Engineer: What are we looking at, and how does the starting design sit?

Analyst: The target is a ferredoxin from Actinomycetes, one of a family of small iron–sulfur proteins that carry electrons. The binder is a 74-residue minibinder. No binding measurement backs anything said here: the structures and the outcomes are both computed.
Target sequence: MDVVIDQGKCIGAGQCAIAASDVFDQRDEDGIVVYVGEPENELVADIHGSHQDAVQNAIDLCPARAIWWGKDVPANITAELPTL
Starting binder sequence: HRRRRIRIVIRVYRRFARNFPELISKFTREMAEEFFDVSESLIEELLSEEPDPELEEVFRIIRRLRRIALRILQ

Predicted starting complex, target first:
């Protein structure tokens, strides 16, 4: 399943890294969300189904609401992503 | 599992505290209330299961930051 993060919308609070620590981490300098095991600027990841509940929790708890399932991405966010 | 989770929680909230002056400017009052409610409930639950001195320190810091945040965001 595809997951999408908006690093510009993210405020660096870190709820996602707590909720889904196998999927999300934070940049050290500002706490902005990144994917575990991916380059810091990666915005889209294909997530194994075993993480589905943890990712949903991260989506629900994000204070800035900066994380979506790929199917739920707002149209304005999709237009900004280079290769969705 | 529990020990890794506690280390992640401590790391996240220490970073939050370090960056608080910049981060708080990005919060609405409603976002802050939800964030601190969720954060305090999580830390309190973890401490009720097993004491941890570092997590206790983090809990005190988060409670202090909540009080400051709600005064600023009025």
């Amino acid at each position: 399943m595809d997951v999408v993060i908006d690093q510009g919308k993210c405020i660096g609070a870190g709820q996602c890294a707590i909720a889904a620590s196998d999927v999300f981490d934070q940049r050290d300098e500002d706490g902005i969300v990144v994917y575990v095991g991916e380059p810091e600027n990666e915005l889209v990841a294909d997530i194994h189904g075993s993480h589905q509940d943890a990712v949903q929790n991260a989506i629900d708890l994000c204070p800035a609401r900066a994380i979506w399932w790929g199917k739920d991405v707002p149209a304005n966010i999709t237009a900004e992503l280079p290769t969705l | 599992h529990r020990r890794r989770r506690i280390r992640i929680v401590i790391r996240v909230y220490r970073r939050f505290a370090r960056n608080f002056p910049e981060l708080i400017s990005k919060f609405t009052r409603e976002m802050a209330e939800e964030f601190f409610d969720v954060s305090e409930s999580l830390i309190e639950e973890l401490l009720s299961e097993e004491p941890d001195p570092e997590l206790e320190e983090v809990f005190r810091i988060i409670r202090r930051l909540r009080r400051i945040a709600l005064r600023i965001l009025q």
In the model, two binder helices lie across the target. Helix 1 brings I8, V9, V12 and Y13 against the target's I18, while its arginines reach polar and acidic residues: R4 to S21 and D22, R11 to D25, R15 to Q26 and D28, and R18 to the backbone of D28. Near the turn, L23 touches the target's G12, and K26 and F27 cover its I11. Helix 2 adds M31 on P63, E34 paired with R65, F35 on A13 and Q15, V38 on L61, S39 hydrogen-bonded to Q15, and L42 on I18.

Engineer: Start in the middle of helix 1, where V12 sits on the target's G14 and I18. What does V12→D do?

Analyst: It brings a large predicted loss. V12 is a small greasy residue in a greasy patch, and D12 has no reliably modelled position there. The likely reason is that a negative charge is costly to bury against I18, which offers it no partner. The starting design remains the parent.

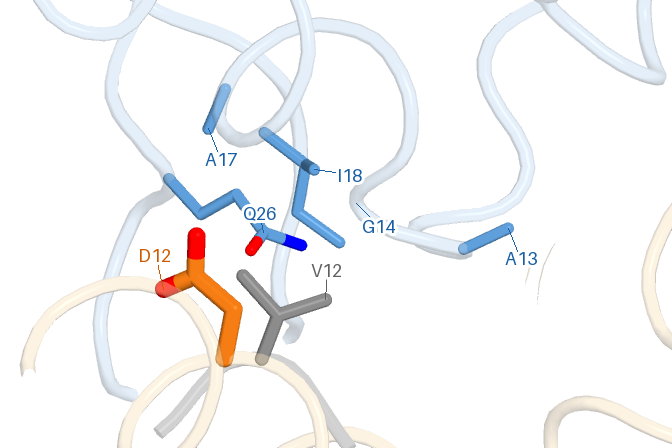
V12→D in close-up, with the old side chain in gray, the new one in orange and target residues A13, G14, A17, I18 and Q26 in blue. In every panel, a dashed line is a polar contact in that particular model; the text goes by what most predictions agree on, which may be fewer bonds.

Engineer: Further along helix 1, L23 rests on the target's G12. How does L23→I fare?

Analyst: This design is predicted to bind more tightly, so I23 is carried forward in the new parent. The side chain stays greasy and the same size, but its contact moves from G12 to I11. A plausible reading is that I11 gives it more greasy surface to meet than a glycine can.

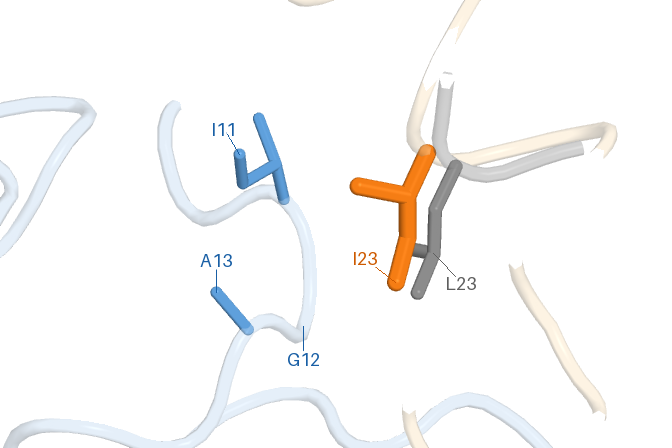
L23→I in close-up, with target residues I11, G12 and A13.

Engineer: With I23 in place, go back towards the start of helix 1. I8 packs against the target's I18. What about I8→P?

Analyst: The modelled interaction gets weaker. P8 hardly meets I18, and the damage spreads: R4 loses its hydrogen bond to S21 and its salt bridge with D22, and R15 loses a hydrogen bond to the backbone of D28. M31 picks up A64, which doesn't make up for it. Proline fits poorly inside a helix, so a disturbed helix 1 may explain why neighbours suffer too. The parent keeps I8.

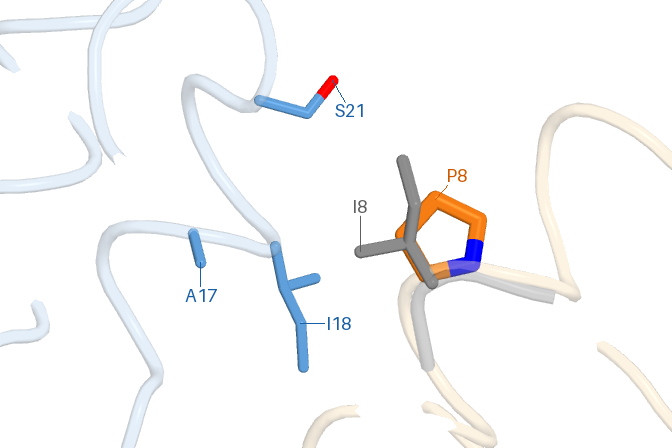
I8→P in close-up, with target residues A17, I18 and S21.

Engineer: Now a pair, F27→D + E34→D. F27 is in the loop on the target's I11, and E34 opens helix 2's contacts with a salt bridge to R65. What happens?

Analyst: A large loss is predicted. D27 all but leaves I11, and K26 beside it lets go of I11 as well. D34 keeps the negative charge but, being one carbon shorter, has no steady contact with R65. New contacts from R11, M31 and F35 don't compensate. Putting a charge where a greasy residue covered I11 probably hurts, but the two swaps came together, so their shares can't be separated. Both are dropped.

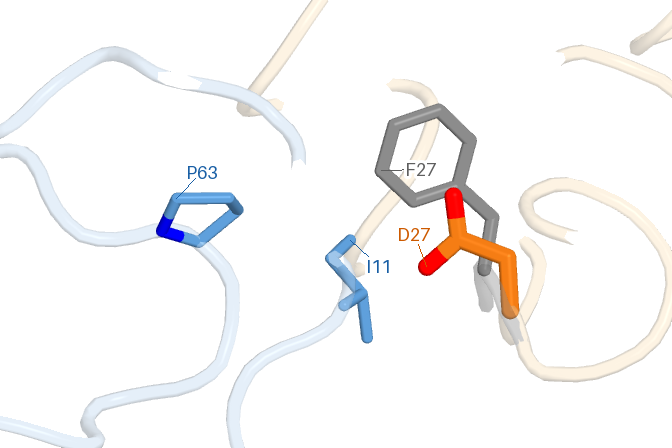
F27→D in close-up, with target residues I11 and P63.

Engineer: N19, late in helix 1, only grazes the target's E29, D30 and G31. Does N19→S matter?

Analyst: It is predicted to bind more weakly. S19 has no steady contact, though N19 had little to lose. The larger changes are next door: R15 gives up Q26 and settles on D28, and R18 loses its hydrogen bond to the backbone of D28. R11 gains a salt bridge with D25. The weaker hold of those two arginines may account for the loss, though the contacts don't show why a swap at 19 would disturb them. N19 stays.

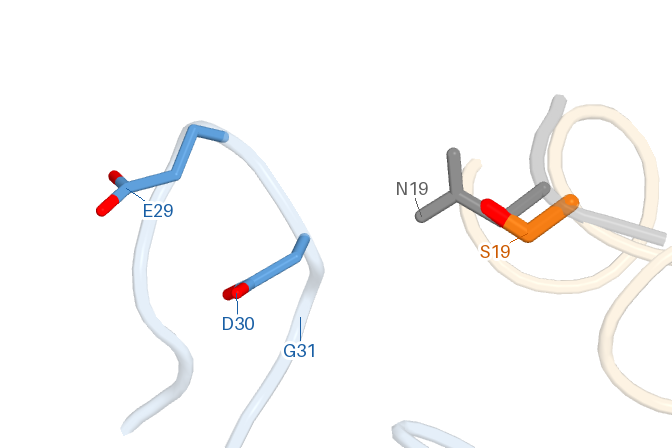
N19→S in close-up, with target residues E29, D30 and G31.

Engineer: Next, I24→L + K26→R, both near the end of helix 1. I24 makes no steady contact, while K26 lies over the target's I11. What is the result?

Analyst: A predicted gain, and both swaps join the parent. L24 is as contact-free as I24 was. R26 still covers I11 and adds hydrogen bonds to the backbone of G8 and C10, while M31 gains A64. Arginine has more hydrogen-bonding groups than lysine, which suits a loop with exposed backbone. That makes R26 the likelier contributor, but no design tests either swap alone.

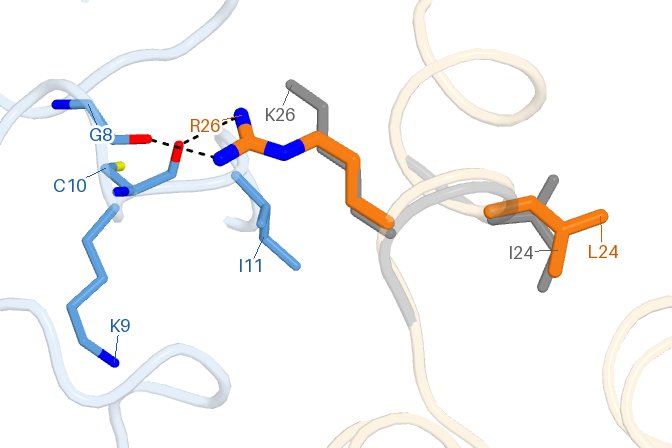
K26→R and I24→L in close-up, with target residues G8, K9, C10 and I11.

Engineer: On to helix 2 in this updated parent: F35→V + L42→Y. F35 packs on the target's A13 and Q15, and L42 on I18.

Analyst: Together they are expected to reduce affinity. V35 leaves A13 and Q15 for P63, while Y42 stays on I18. Elsewhere F16 reaches A13 and R11 pairs with D25, but I8 comes off I18. Valine is much smaller than phenylalanine, so lost coverage at 35 is one possible cause; the pairing leaves Y42's part unknown. The parent is unchanged.

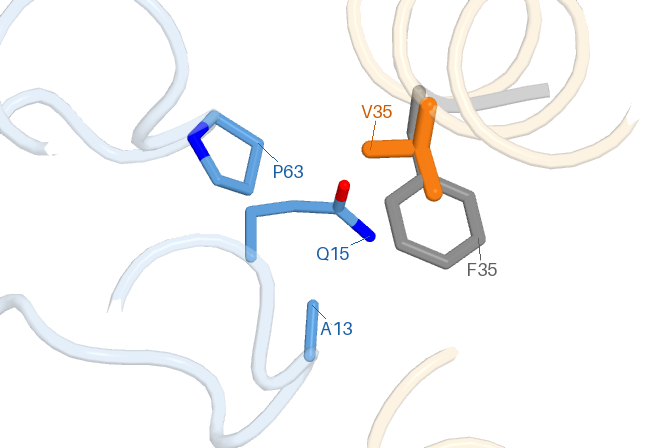
F35→V in close-up, with target residues A13, Q15 and P63.

Engineer: R15 seems busy: it bonds to Q26, packs on Q26 and G31, and pairs with D28. What does R15→Y do?

Analyst: It costs a great deal of predicted affinity. Y15 isn't idle, since it packs on G12, D30 and G31 and hydrogen-bonds to the backbone of D30 and G31. But it can't replace the salt bridge with D28, and Q26 is abandoned. R18 and R26 each lose a backbone hydrogen bond too, and M31 loses A64. The missing positive charge beside an acidic stretch is the simplest explanation. R15 is kept.

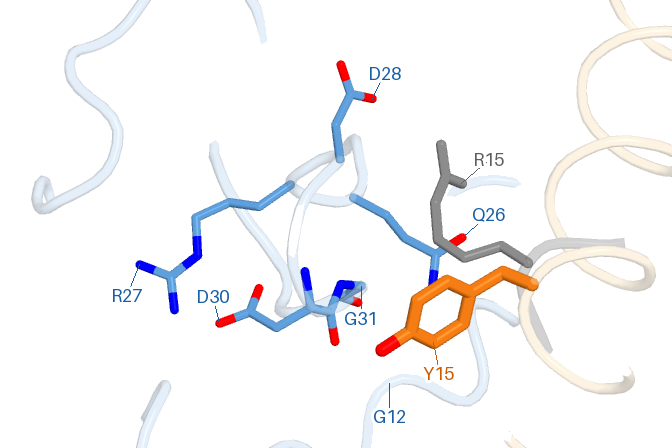
R15→Y in close-up, with target residues G12, Q26, R27, D28, D30 and G31.

Engineer: And S39→P, in helix 2, where S39 hydrogen-bonds to the target's Q15?

Analyst: The modelled interaction gets much weaker. P39 only brushes Q15 and has no side-chain group to hydrogen-bond with it. I23 loses I11, M31 loses A64, and E34 loses its salt bridge with R65, against small gains by F16 and F35. As at position 8, proline inside a helix may be disturbing more than its own spot. S39 stays.

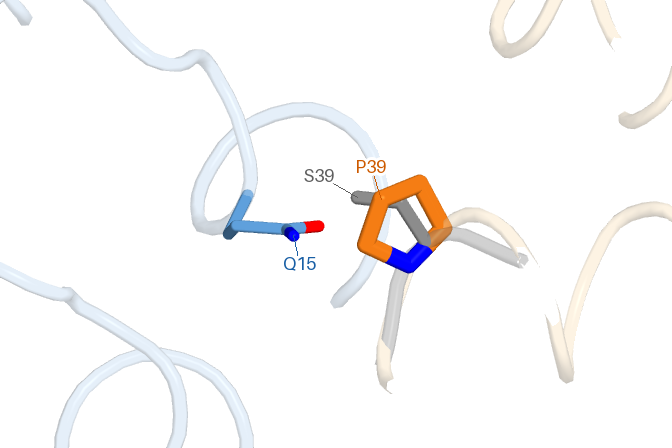
S39→P in close-up, with target residue Q15.

Engineer: Then V12→A + F35→Y. That trims V12 and gives F35 a hydroxyl.

Analyst: Another large predicted loss. A12 keeps I18 but loses G14. Y35 looks good on paper, holding A13 and Q15 and adding a hydrogen bond to the backbone of A13. Meanwhile I8 shifts from I18 to S21, L42 leaves I18, and M31 drops A64. The smaller A12 may leave the patch around I18 underfilled, but the pair can't be split. Neither swap is kept.

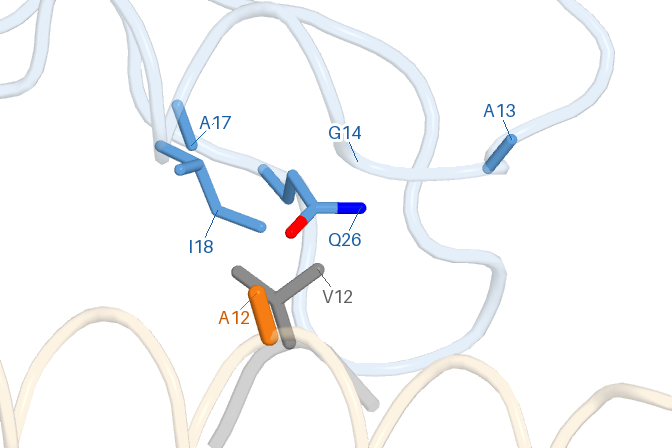
V12→A in close-up, with target residues A13, G14, A17, I18 and Q26.

Engineer: Position 15 again, with a partner: R15→F + L42→W.

Analyst: This pair is predicted to bind far more weakly. F15 packs on D30 and G31 but gives up everything R15 had with Q26 and D28. W42 spreads over Q15, I18, A19 and L61, so broader contact at 42 doesn't rescue the design. R18 also loses the backbone of D28. The result agrees with R15→Y, where charge was lost too, though W42 could share the blame. The parent stands.

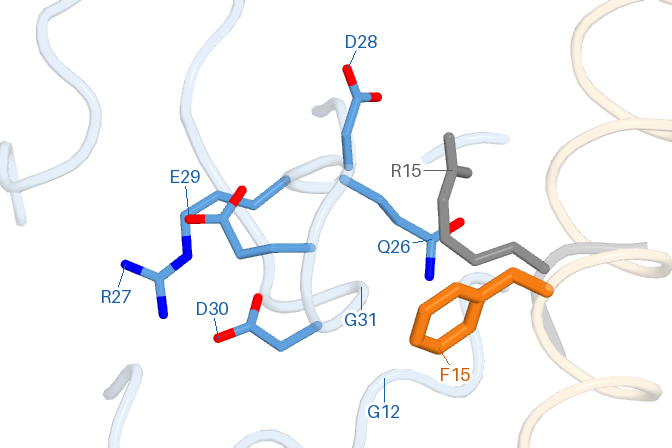
R15→F in close-up, with target residues G12, Q26, R27, D28, E29, D30 and G31.

Engineer: N19→R + M31→L next. An arginine near D30 sounds sensible, and M31 currently spans the target's I11, P63 and A64.

Analyst: Even so, the prediction is a large loss. R19 does what you would hope, packing on D30 and hydrogen-bonding to its backbone. L31, however, keeps only P63. Leucine is less extended than methionine, so reduced reach at 31 may outweigh the new contact, but nothing here isolates it. N19 and M31 both remain.

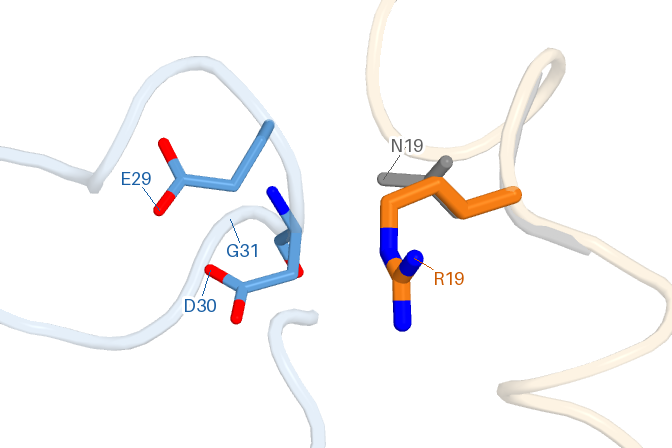
N19→R in close-up, with target residues E29, D30 and G31.

Engineer: The same two positions with different residues: N19→Q + M31→Y?

Analyst: Affinity is expected to fall sharply. Q19 scarcely meets G12 and D30. Y31 packs on P63 and hydrogen-bonds to the backbone of L61, but loses I11 and A64. The whole binder also shifts on the target, and R4, I8 and R15 lose contacts. A bulkier, stiffer ring at 31 could cause that shift, though this remains a guess with two swaps in play. The parent is unchanged.

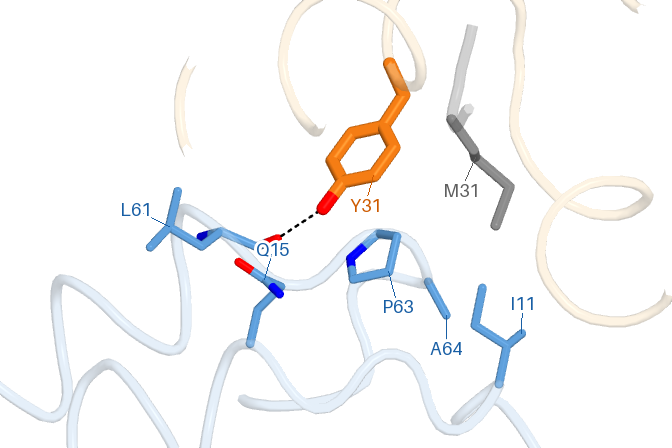
M31→Y in close-up, with target residues I11, Q15, L61, P63 and A64.

Engineer: What about V9→S + Y13→Q, both on helix 1 and both packed on the target's I18?

Analyst: A severe predicted loss. S9 and Q13 merely skim I18, and the hydrogen bond from Y13 to Q15 goes as well. R18 and I23 also lose contacts, while R11 gains D25. Two polar side chains replacing greasier ones is a poor match for I18, whichever matters more. V9 and Y13 stay.

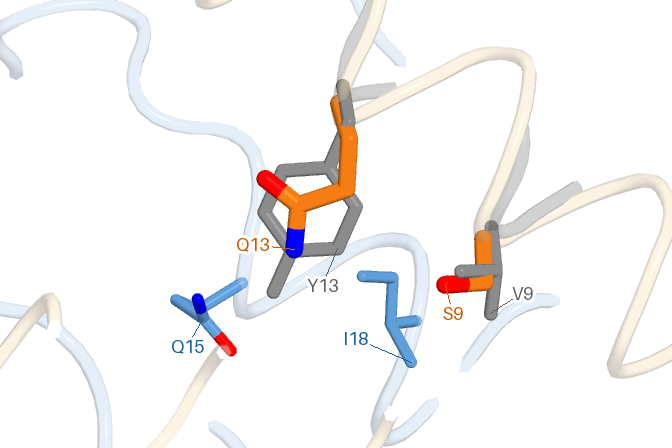
Y13→Q and V9→S in close-up, with target residues Q15 and I18.

Engineer: Back to 23, now isoleucine on the target's I11. Does I23→N hold up?

Analyst: It is predicted to bind more weakly. N23 nearly loses I11, even as R11 and R18 form salt bridges with D25 and D28. A polar amide is a weak substitute for a greasy side chain against I11, and the added charge pairs don't cover the cost. I23 remains in the parent.

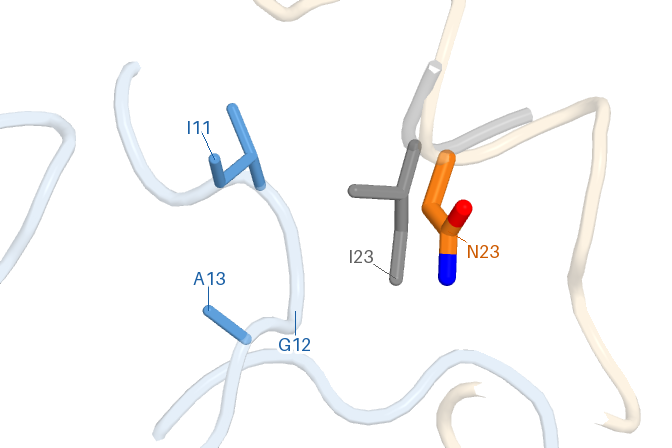
I23→N in close-up, with target residues I11, G12 and A13.

Engineer: And F27→M + F35→H, in the loop and in helix 2?

Analyst: This design is predicted to bind more tightly, and both swaps are carried forward. M27 still packs on I11, so that position stays greasy. H35 keeps Q15 but trades A13 for P63. These modest changes don't clearly explain the gain, and the two swaps aren't separated.

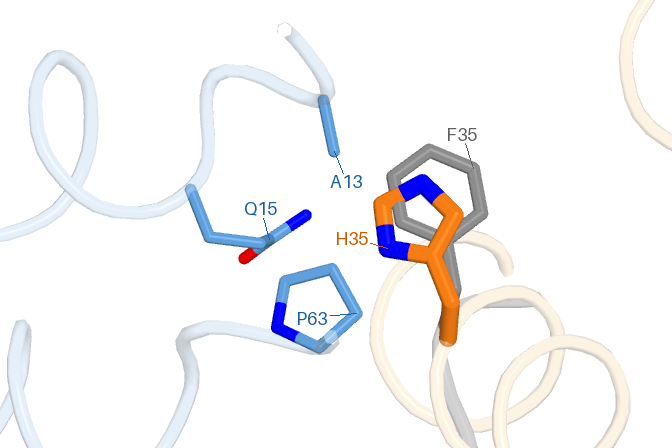
F35→H in close-up, with target residues A13, Q15 and P63.

Engineer: So which design comes out on top?

Analyst: That one, carrying L23→I, I24→L, K26→R, F27→M and F35→H. It is predicted to bind far more tightly than the starting design.
Final binder sequence: HRRRRIRIVIRVYRRFARNFPEILSRMTREMAEEHFDVSESLIEELLSEEPDPELEEVFRIIRRLRRIALRILQ

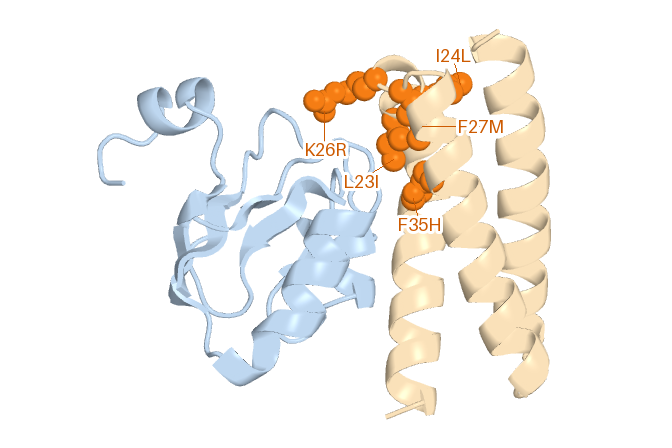
The whole final complex, with the target in pale blue, the binder in pale orange, and the side chains that differ from the start as orange spheres.

Engineer: What does this target want from a binder?

Analyst: The predictions favor a greasy stripe on helix 1 against the target's I18: I8, V9 and V12, with Y13 adding a hydrogen bond to Q15. A charge at 12 is heavily penalized, and polar swaps at 9 and 13 fail as a pair. A second greasy group, I23 and M27, should cover I11, with R26 reaching the nearby backbone.

R15 should stay arginine, for Q26 and D28; aromatic replacements lose badly, alone or paired. N19 is best left alone, although only serine was tried there by itself. On helix 2, keep S39 for Q15, M31 for I11 and A64, and E34 for R65, remembering that the evidence at 31 and 34 comes from paired swaps. Position 35 is less settled: histidine appears in the best design, while valine and tyrosine appear in weaker ones, always with a partner swap.

Avoid proline within either helix. And don't judge a design by one new contact: R11 pairs with D25 in several of the weaker designs, so that salt bridge alone is no sign of a better binder.